A tyrosine on a helix marks the site studied here, on a GreA/GreB family elongation factor from Ramlibacter. Polar side chains share its helix, and a nearby strand offers a valine, two leucines and backbone groups available for hydrogen bonding. The binder is a nanobody. Every structure and binding outcome below comes from computational prediction, and none has been measured.

Target sequence: MQSFVPRPPGRIVTQTDYVHLTRLLREGGPELPGASEVELALREGVLLASSSVAPGVVTMGAQVFLVGDADEPPTQVTLVYPQDADSASGRISVLSPLGAGLFGLSVGETASWRAFGRVHSARIVSVLAKHANARGVAP

Starting nanobody: QVQLQESGGGLVQPGGSLRLSCAASGDVSDIVSMGWYRQSPGKQRELVATINIRGNTYHVYSVKGRFTISRENAKNAWYLQMNSLKPEDTGVYYCHAFDWDDDESWGQGTQVTVSS

Structure prediction before any mutation:
Amino acid sequence: MQSFVPRPPGRIVTQTDYVHLTRLLREGGPELPGASEVELALREGVLLASSSVAPGVVTMGAQVFLVGDADEPPTQVTLVYPQDADSASGRISVLSPLGAGLFGLSVGETASWRAFGRVHSARIVSVLAKHANARGVAP
Amino acid sequence: QVQLQESGGGLVQPGGSLRLSCAASGDVSDIVSMGWYRQSPGKQRELVATINIRGNTYHVYSVKGRFTISRENAKNAWYLQMNSLKPEDTGVYYCHAFDWDDDESWGQGTQVTVSS
């Protein structure tokens, strides 16, 4: 709707995230609302070497700044595995609706998720990737 | 555990074609995804194309329609057909694979030079 250029295909998935999330979904992932969306991202996403991922991609461990509707405050979340989730600190499970909606998207894209009987959306305005800090610049 | 050997690079004029090959040996049964990356002078290594074990391919926008990644399962090899080459395609091309244990392998690189 907002661009003359077609939207990029698929989600961007690092090798590390691919391996670990595939294992999670096969061997103990709960049947949560986000599981099928993450599974689709793994199946159809752009798989690339973790050292080659752009800093603005939402990877596991990333801190993500979101801007939603005008009536909602901007938020910061950290994308984590389900066992590390803690809503009080903003650590959201990748298998939650919001987490699955964010995974593999990039700065400038809009995440959508269903919660509490309605569809929410938010634009990704910045990403601080955990692994990008270890390998290079990611602010 | 996986060893990768590239071949097929060289010097070519603009508009020409090259075919890069990557042969894998070692524990090849665990390979999840295969790809080609390039490093142009003064730049970071960047993705060119990938193909996964299901055959799904991706090509970056700058090469789409000109380059085609493919694989030959029987030979544990994958290829990059490069057509309509431009000076901007000049660089060292690396093949890459990763496996189910999150282990990755890189080839040593093959030079592609597109010179008018």

Residues are numbered sequentially along each chain, without an antibody numbering scheme. At the start, the binder's CDR3 lies against the target helix bearing Q15, Y18, V19 and R23. CDR1 touches target Y18 and L47, CDR2 reaches target R43 and V46, and the framework meets target L48, A49 and S52. Each variant is compared with the parent sequence, meaning the best design up to that point.

The first variant combines H96->W and D102->S in CDR3, and predicted affinity is about the same. The histidine touched target A49, and the larger tryptophan also covers L47 and L48. Serine, however, gives up the aspartate's hydrogen bonds to target Q15 and T16. Added packing may offset lost polar contacts, though the two effects cannot be separated. Neither substitution is kept.

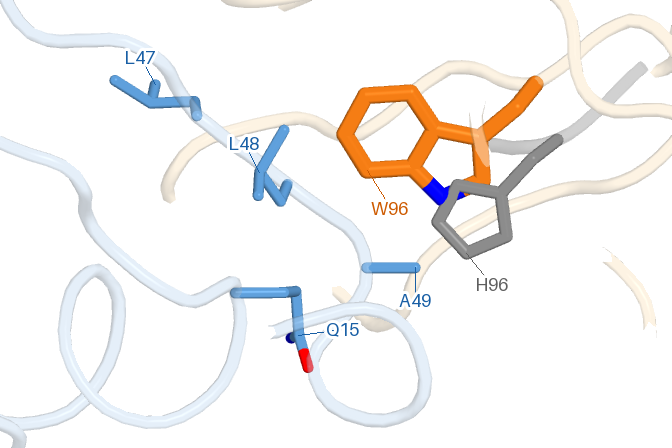
H96->W beside target Q15, L47, L48 and A49, with the old side chain in gray, the new one in orange and target residues in blue. In every panel, a dashed line is a polar contact in that particular model; the text counts only contacts that most of the models share.

With S33->L in CDR1, computed binding goes down sharply. Serine rested against target L47, whereas the variant has no reliable placement on the target. Pairing two leucines may look attractive, but this position probably suits a branched hydrocarbon poorly.

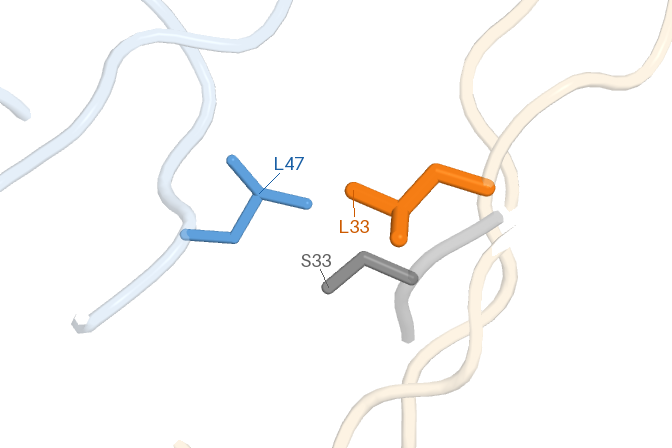
S33->L next to target L47.

Pairing S33->R in CDR1 with F98->L in CDR3 gives a much poorer predicted binder. A long, charged side chain replaces the serine beside target L47, and the aromatic ring that lay against target Q15 and V19 is removed. No trustworthy complex emerges, and either substitution could be responsible.

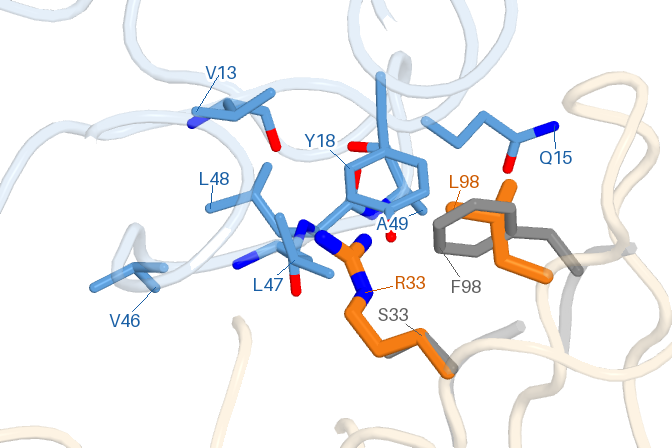
S33->R and F98->L laid onto the parent's pose, near target Q15, Y18 and V46 to A49.

F98->V is tried alone, and predicted affinity is far lower. The bound arrangement becomes uncertain, so there are no new contacts to read. Valine is still hydrophobic, but it probably lacks the reach and flat surface with which phenylalanine covers target Q15 and V19.

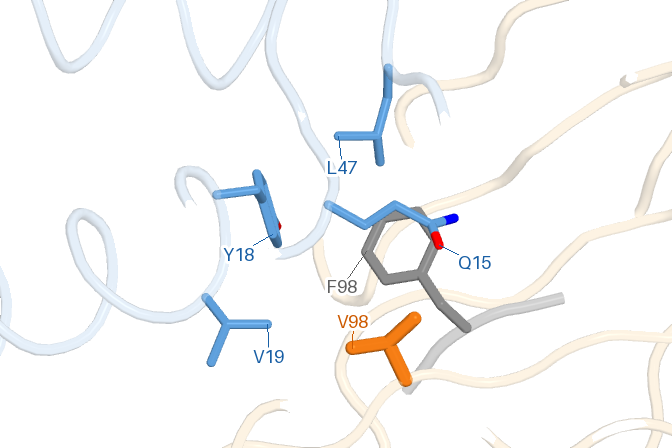
F98->V with target Q15, Y18, V19 and L47.

Next come N56->V in CDR2 and E104->R in CDR3, and computed binding falls steeply. The asparagine formed a hydrogen bond to the backbone of target R43, and valine has no polar side chain to offer. The glutamate lay against target Q15, and arginine reverses its charge. Both changes are plausible causes, and the modelled complex is too uncertain to distinguish them.

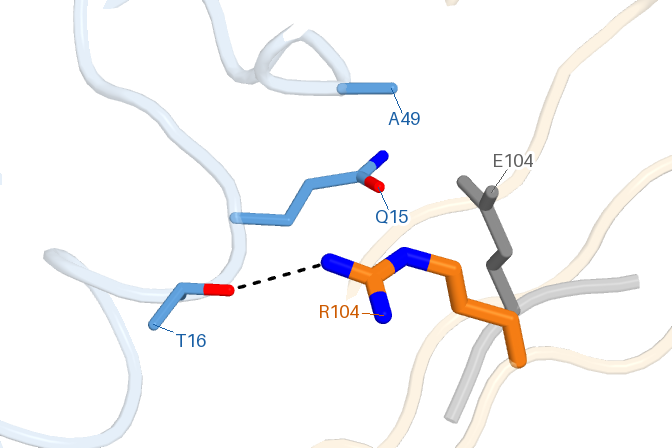
E104->R with target Q15, T16 and A49.

The variant carrying Y58->M in CDR2 and H96->M in CDR3 is a far poorer predicted binder. In the parent sequence, the tyrosine touches target P9 and V46, and the histidine touches target A49. Exchanging two rigid rings for flexible chains may remove shape that helps seat the nanobody, which here finds no dependable position.

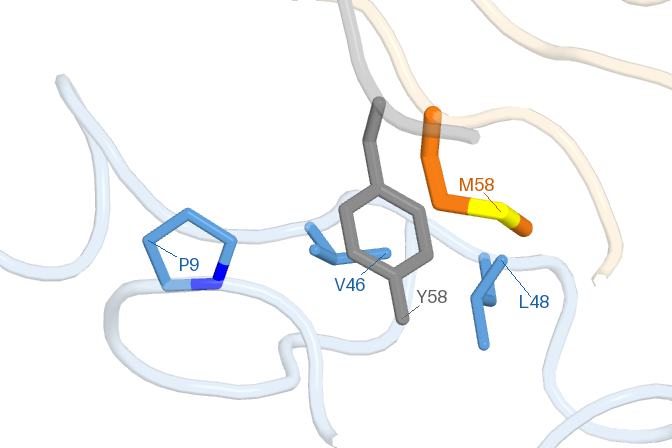
Y58->M with target P9, V46 and L48.

With S33->N in CDR1, computed binding goes up. Asparagine sits against target L47 just as serine did, so the contacts do not explain the gain. It is close to leucine in size, however, and their opposite outcomes suggest that polarity or shape matters here more than bulk. This variant becomes the parent sequence.

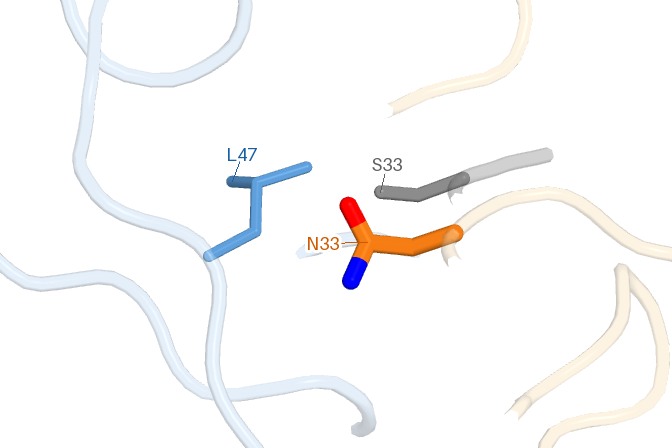
S33->N next to target L47.

On this background, E104->R alone makes predicted affinity much lower. The CDR3 glutamate only grazes target Q15 and A49, yet the arginine variant cannot be placed reliably. The glutamate may matter through its charge or its effect on loop shape, so a residue with little contact is not necessarily free to change.

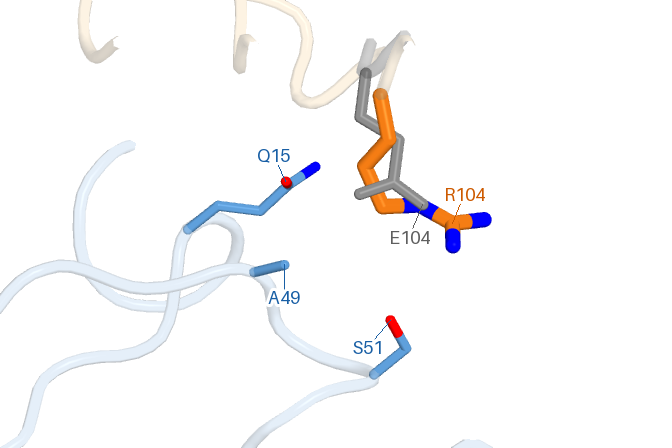
E104->R laid onto the parent's pose, with target Q15, A49 and S51.

Two CDR2 substitutions, I53->E and R54->F, leave computed binding essentially unchanged. The isoleucine had no lasting contact, while glutamate forms a hydrogen bond to target Y18. Phenylalanine lies against target R43, removing a close approach between two positive charges. Both changes look favorable, and the contacts do not reveal why no gain follows. The parent sequence stays.

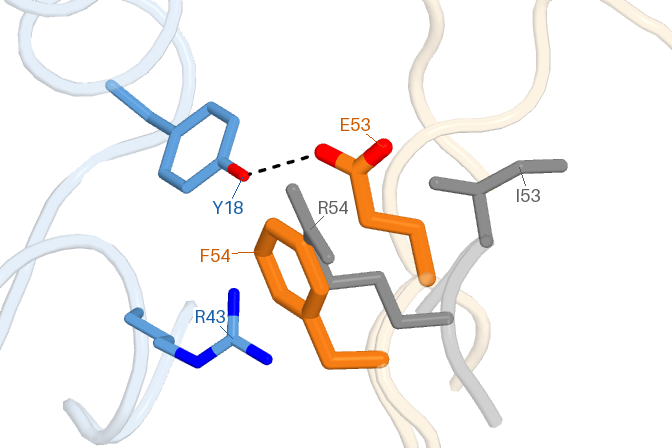
I53->E and R54->F with target Y18 and R43.

V32->I in CDR1 yields a poorer predicted binder. Both side chains rest on target Y18, but in the variant the binder's F98 loses its own contact with that tyrosine. One extra carbon may be enough to disturb how the two loops share the ring in this background.

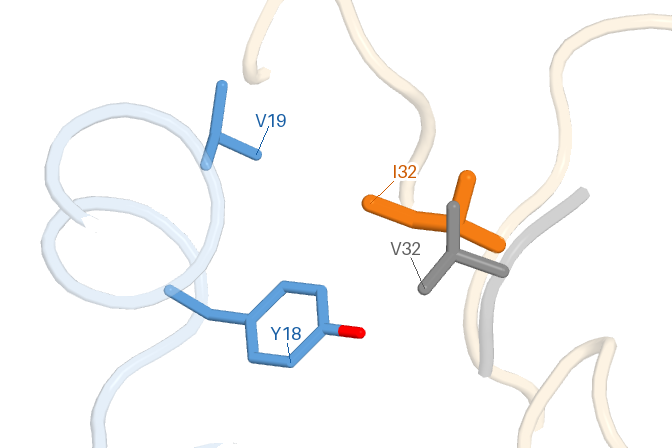
V32->I with target Y18 and V19.

When F98->Q and D102->N are made together in CDR3, predicted affinity drops a long way. The parent's phenylalanine covers target Q15, Y18 and V19, and its aspartate hydrogen bonds to target Q15 and T16. The two amides remove a ring and a charge, leaving no credible bound structure. This agrees with the earlier replacements of F98, although D102->N may contribute.

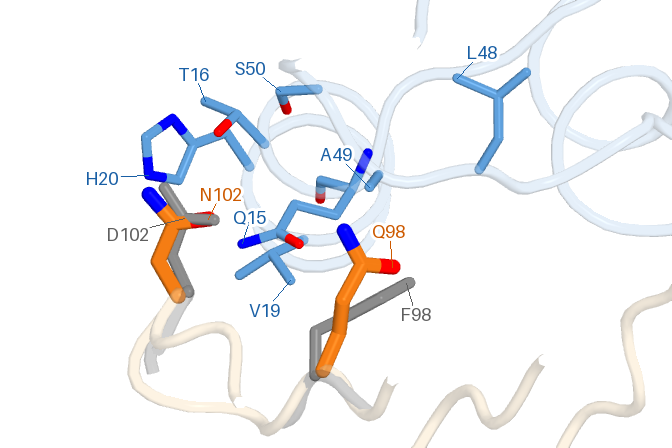
F98->Q and D102->N laid onto the parent's pose, with target residues including Q15, T16, V19 and H20.

N52->L in CDR2 with W100->H in CDR3 makes an about equally good predicted binder. Leucine settles against target V46, where asparagine only brushed target R43 and L47. Histidine loses the tryptophan's packing against target Y18 and T22 and the backbone hydrogen bond to target R23. A gain on the strand may balance a loss on the helix. Neither substitution is carried forward.

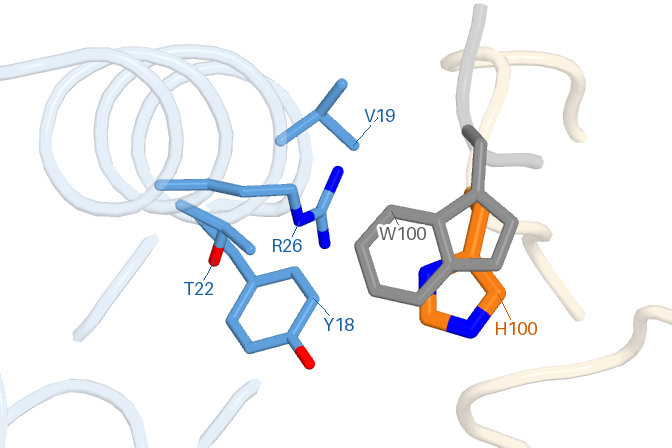
W100->H with target Y18, V19, T22 and R26.

After T50->Y in CDR2 and H96->F in CDR3, computed binding is far lower. The threonine lightly touched target L47 and the histidine met target A49, but the variant's placement is unresolved. Two aromatic replacements may crowd this stretch of the target or remove useful polar groups, and neither is tested alone.

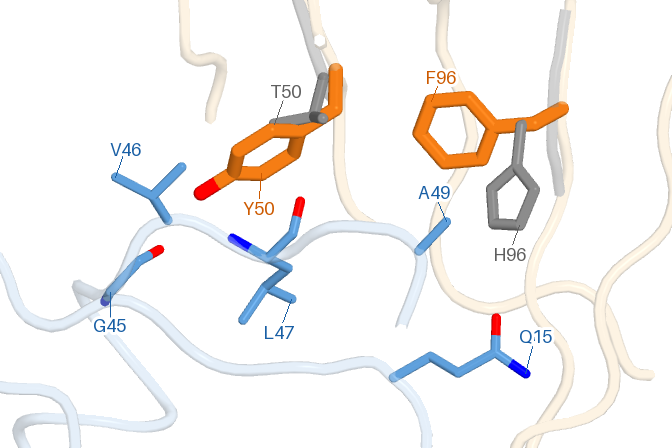
T50->Y and H96->F laid onto the parent's pose, with target Q15, G45, V46, L47 and A49.

D99->T in CDR3 lowers predicted affinity. Both residues make only glancing contact with target V19, but the nanobody shifts. Its framework Y37 leaves target A49 and S52, while its N33 gains hydrogen bonds to target Q15 and the backbone of target L47. The effect is probably indirect, perhaps through the conformation of CDR3.

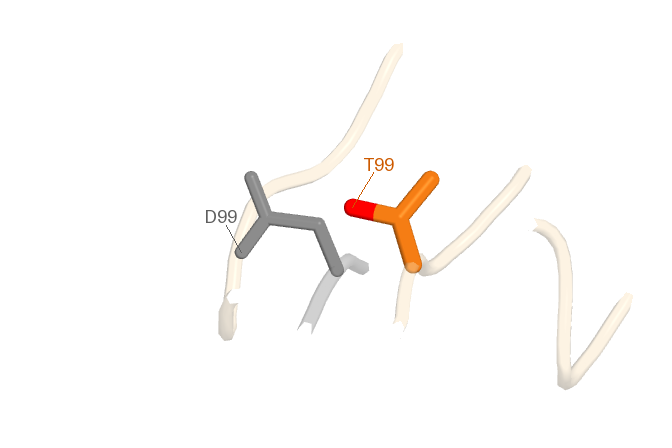
D99->T, with no target residue near enough to be drawn.

The variant with T50->V in CDR2 and D102->Y in CDR3 is a poorer predicted binder. Valine reaches target V46, where threonine only skimmed target L47. Tyrosine trades the aspartate's contacts with target T16 and V19 for packing and a hydrogen bond at target Y18. The nanobody moves, and its V32 and F98 both lose target Y18, so the new contacts may displace more useful ones.

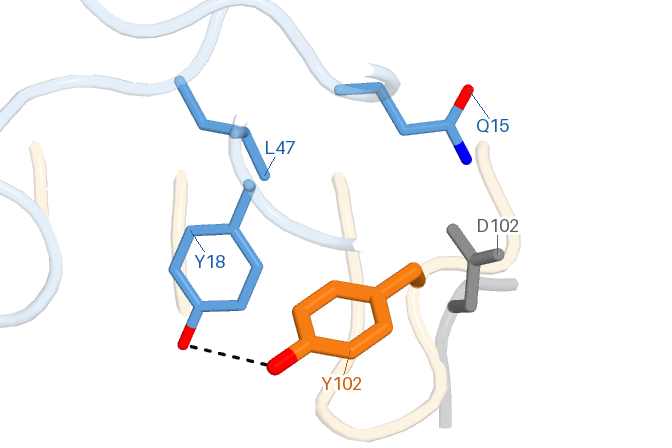
D102->Y with the old binder laid onto the new pose, beside target Q15, Y18 and L47.

With D102->S and D103->L in CDR3, computed binding goes down a great deal. Serine still touches target Q15 and V19 but loses the hydrogen bond to target T16. Leucine finds no stable partner, where aspartate had faintly touched target Q15, and the binder's F98 parts from target V19. D102->S was tolerated alongside H96->W, so the cause may be D103->L, the loss of two charges together, or the different background.

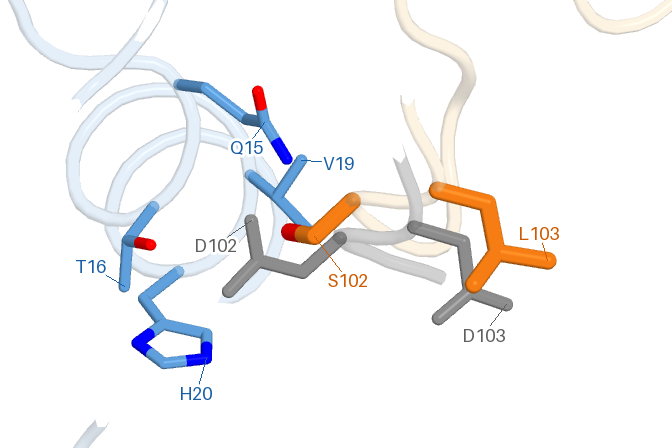
D102->S and D103->L with target Q15, T16, V19 and H20.

V32->I in CDR1 is now paired with D102->E in CDR3, and predicted affinity is higher. Isoleucine stays on target Y18. Glutamate keeps the charge and the hydrogen bond to target T16, lets go of Q15, and reaches target H20 with a new hydrogen bond. As the nanobody shifts, its N33 bonds to target Q15 and the backbone of target L47, and its Y37 leaves target A49 and S52.

Since V32->I alone was unfavorable, the longer acid is the likely source of the gain, at least in this pairing. A similar rearrangement accompanied D99->T, so the shift alone seems insufficient. Both substitutions enter the parent sequence.

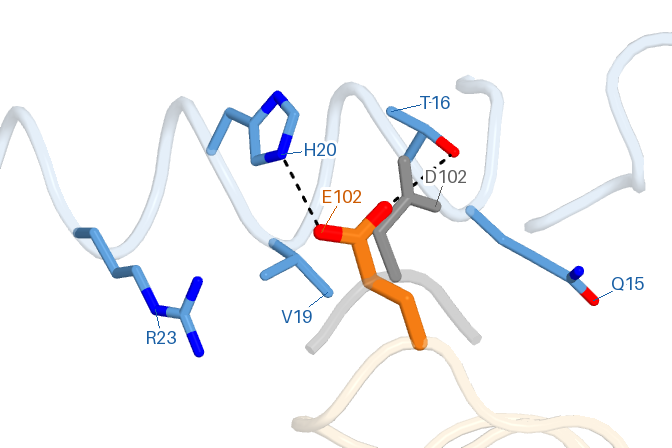
D102->E with target Q15, T16, V19, H20 and R23.

Combining N52->S in CDR2 with W100->M in CDR3 gives a better predicted binder. Serine remains against target L47 but drops the asparagine's hydrogen bond to the backbone of target G45. Methionine preserves the tryptophan's contacts with target Y18, V19 and T22, along with the backbone hydrogen bond to target R23. Its flexible chain may fit the helix more comfortably, but no new contact explains the gain, and neither substitution can be credited alone. Both are kept.

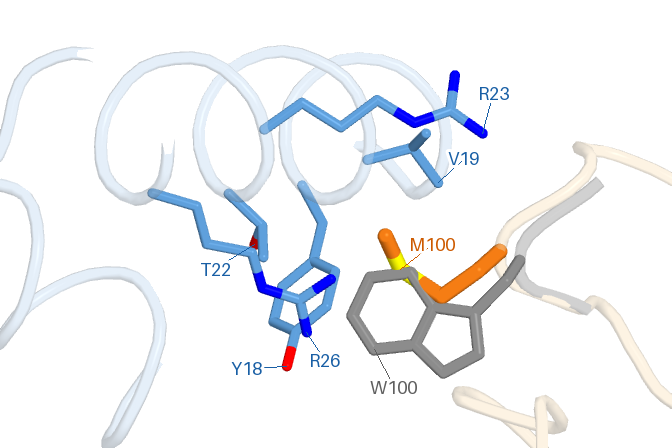
W100->M with target Y18, V19, T22, R23 and R26.

The best design overall carries V32->I, S33->N, N52->S, W100->M and D102->E. Its predicted affinity is far higher than that of the starting nanobody, and its interface is modelled with confidence.

Final nanobody: QVQLQESGGGLVQPGGSLRLSCAASGDVSDIINMGWYRQSPGKQRELVATISIRGNTYHVYSVKGRFTISRENAKNAWYLQMNSLKPEDTGVYYCHAFDMDEDESWGQGTQVTVSS

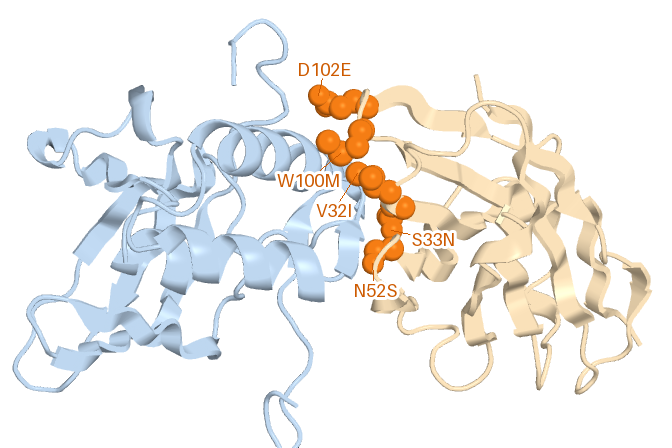
The whole final complex, with the target in pale blue, the binder in pale orange and the side chains that differ from the start as orange spheres.

Against the target's helix, the predictions favor hydrophobic packing flanked by acids. The binder keeps an aromatic F98 on target Q15, an aliphatic residue at position 32 on target Y18, and a sizeable nonpolar side chain at position 100 across target Y18, V19 and T22. Its D101 forms a salt bridge with target R23, and glutamate at position 102 reaches target T16 and H20. Isoleucine at position 32 is favored only in company with that glutamate.

Along the target's strand and the residues leading into it, the predictions favor compact polar side chains. Binder N33 and T50 hydrogen bond to the backbone of target L47, with binder S52 resting against the same residue. Binder N56 bonds to the backbone of target R43, E44 and G45, while binder Y58 covers target V46 and L48.

The clearest things to avoid in the binder are leucine at position 33, valine at 98, threonine at 99 and arginine at 104, each of which lowers computed binding alone. The other replacements of F98, and those of T50, N56, Y58 and D103, are disfavored only as members of pairs, so the evidence against each is weaker.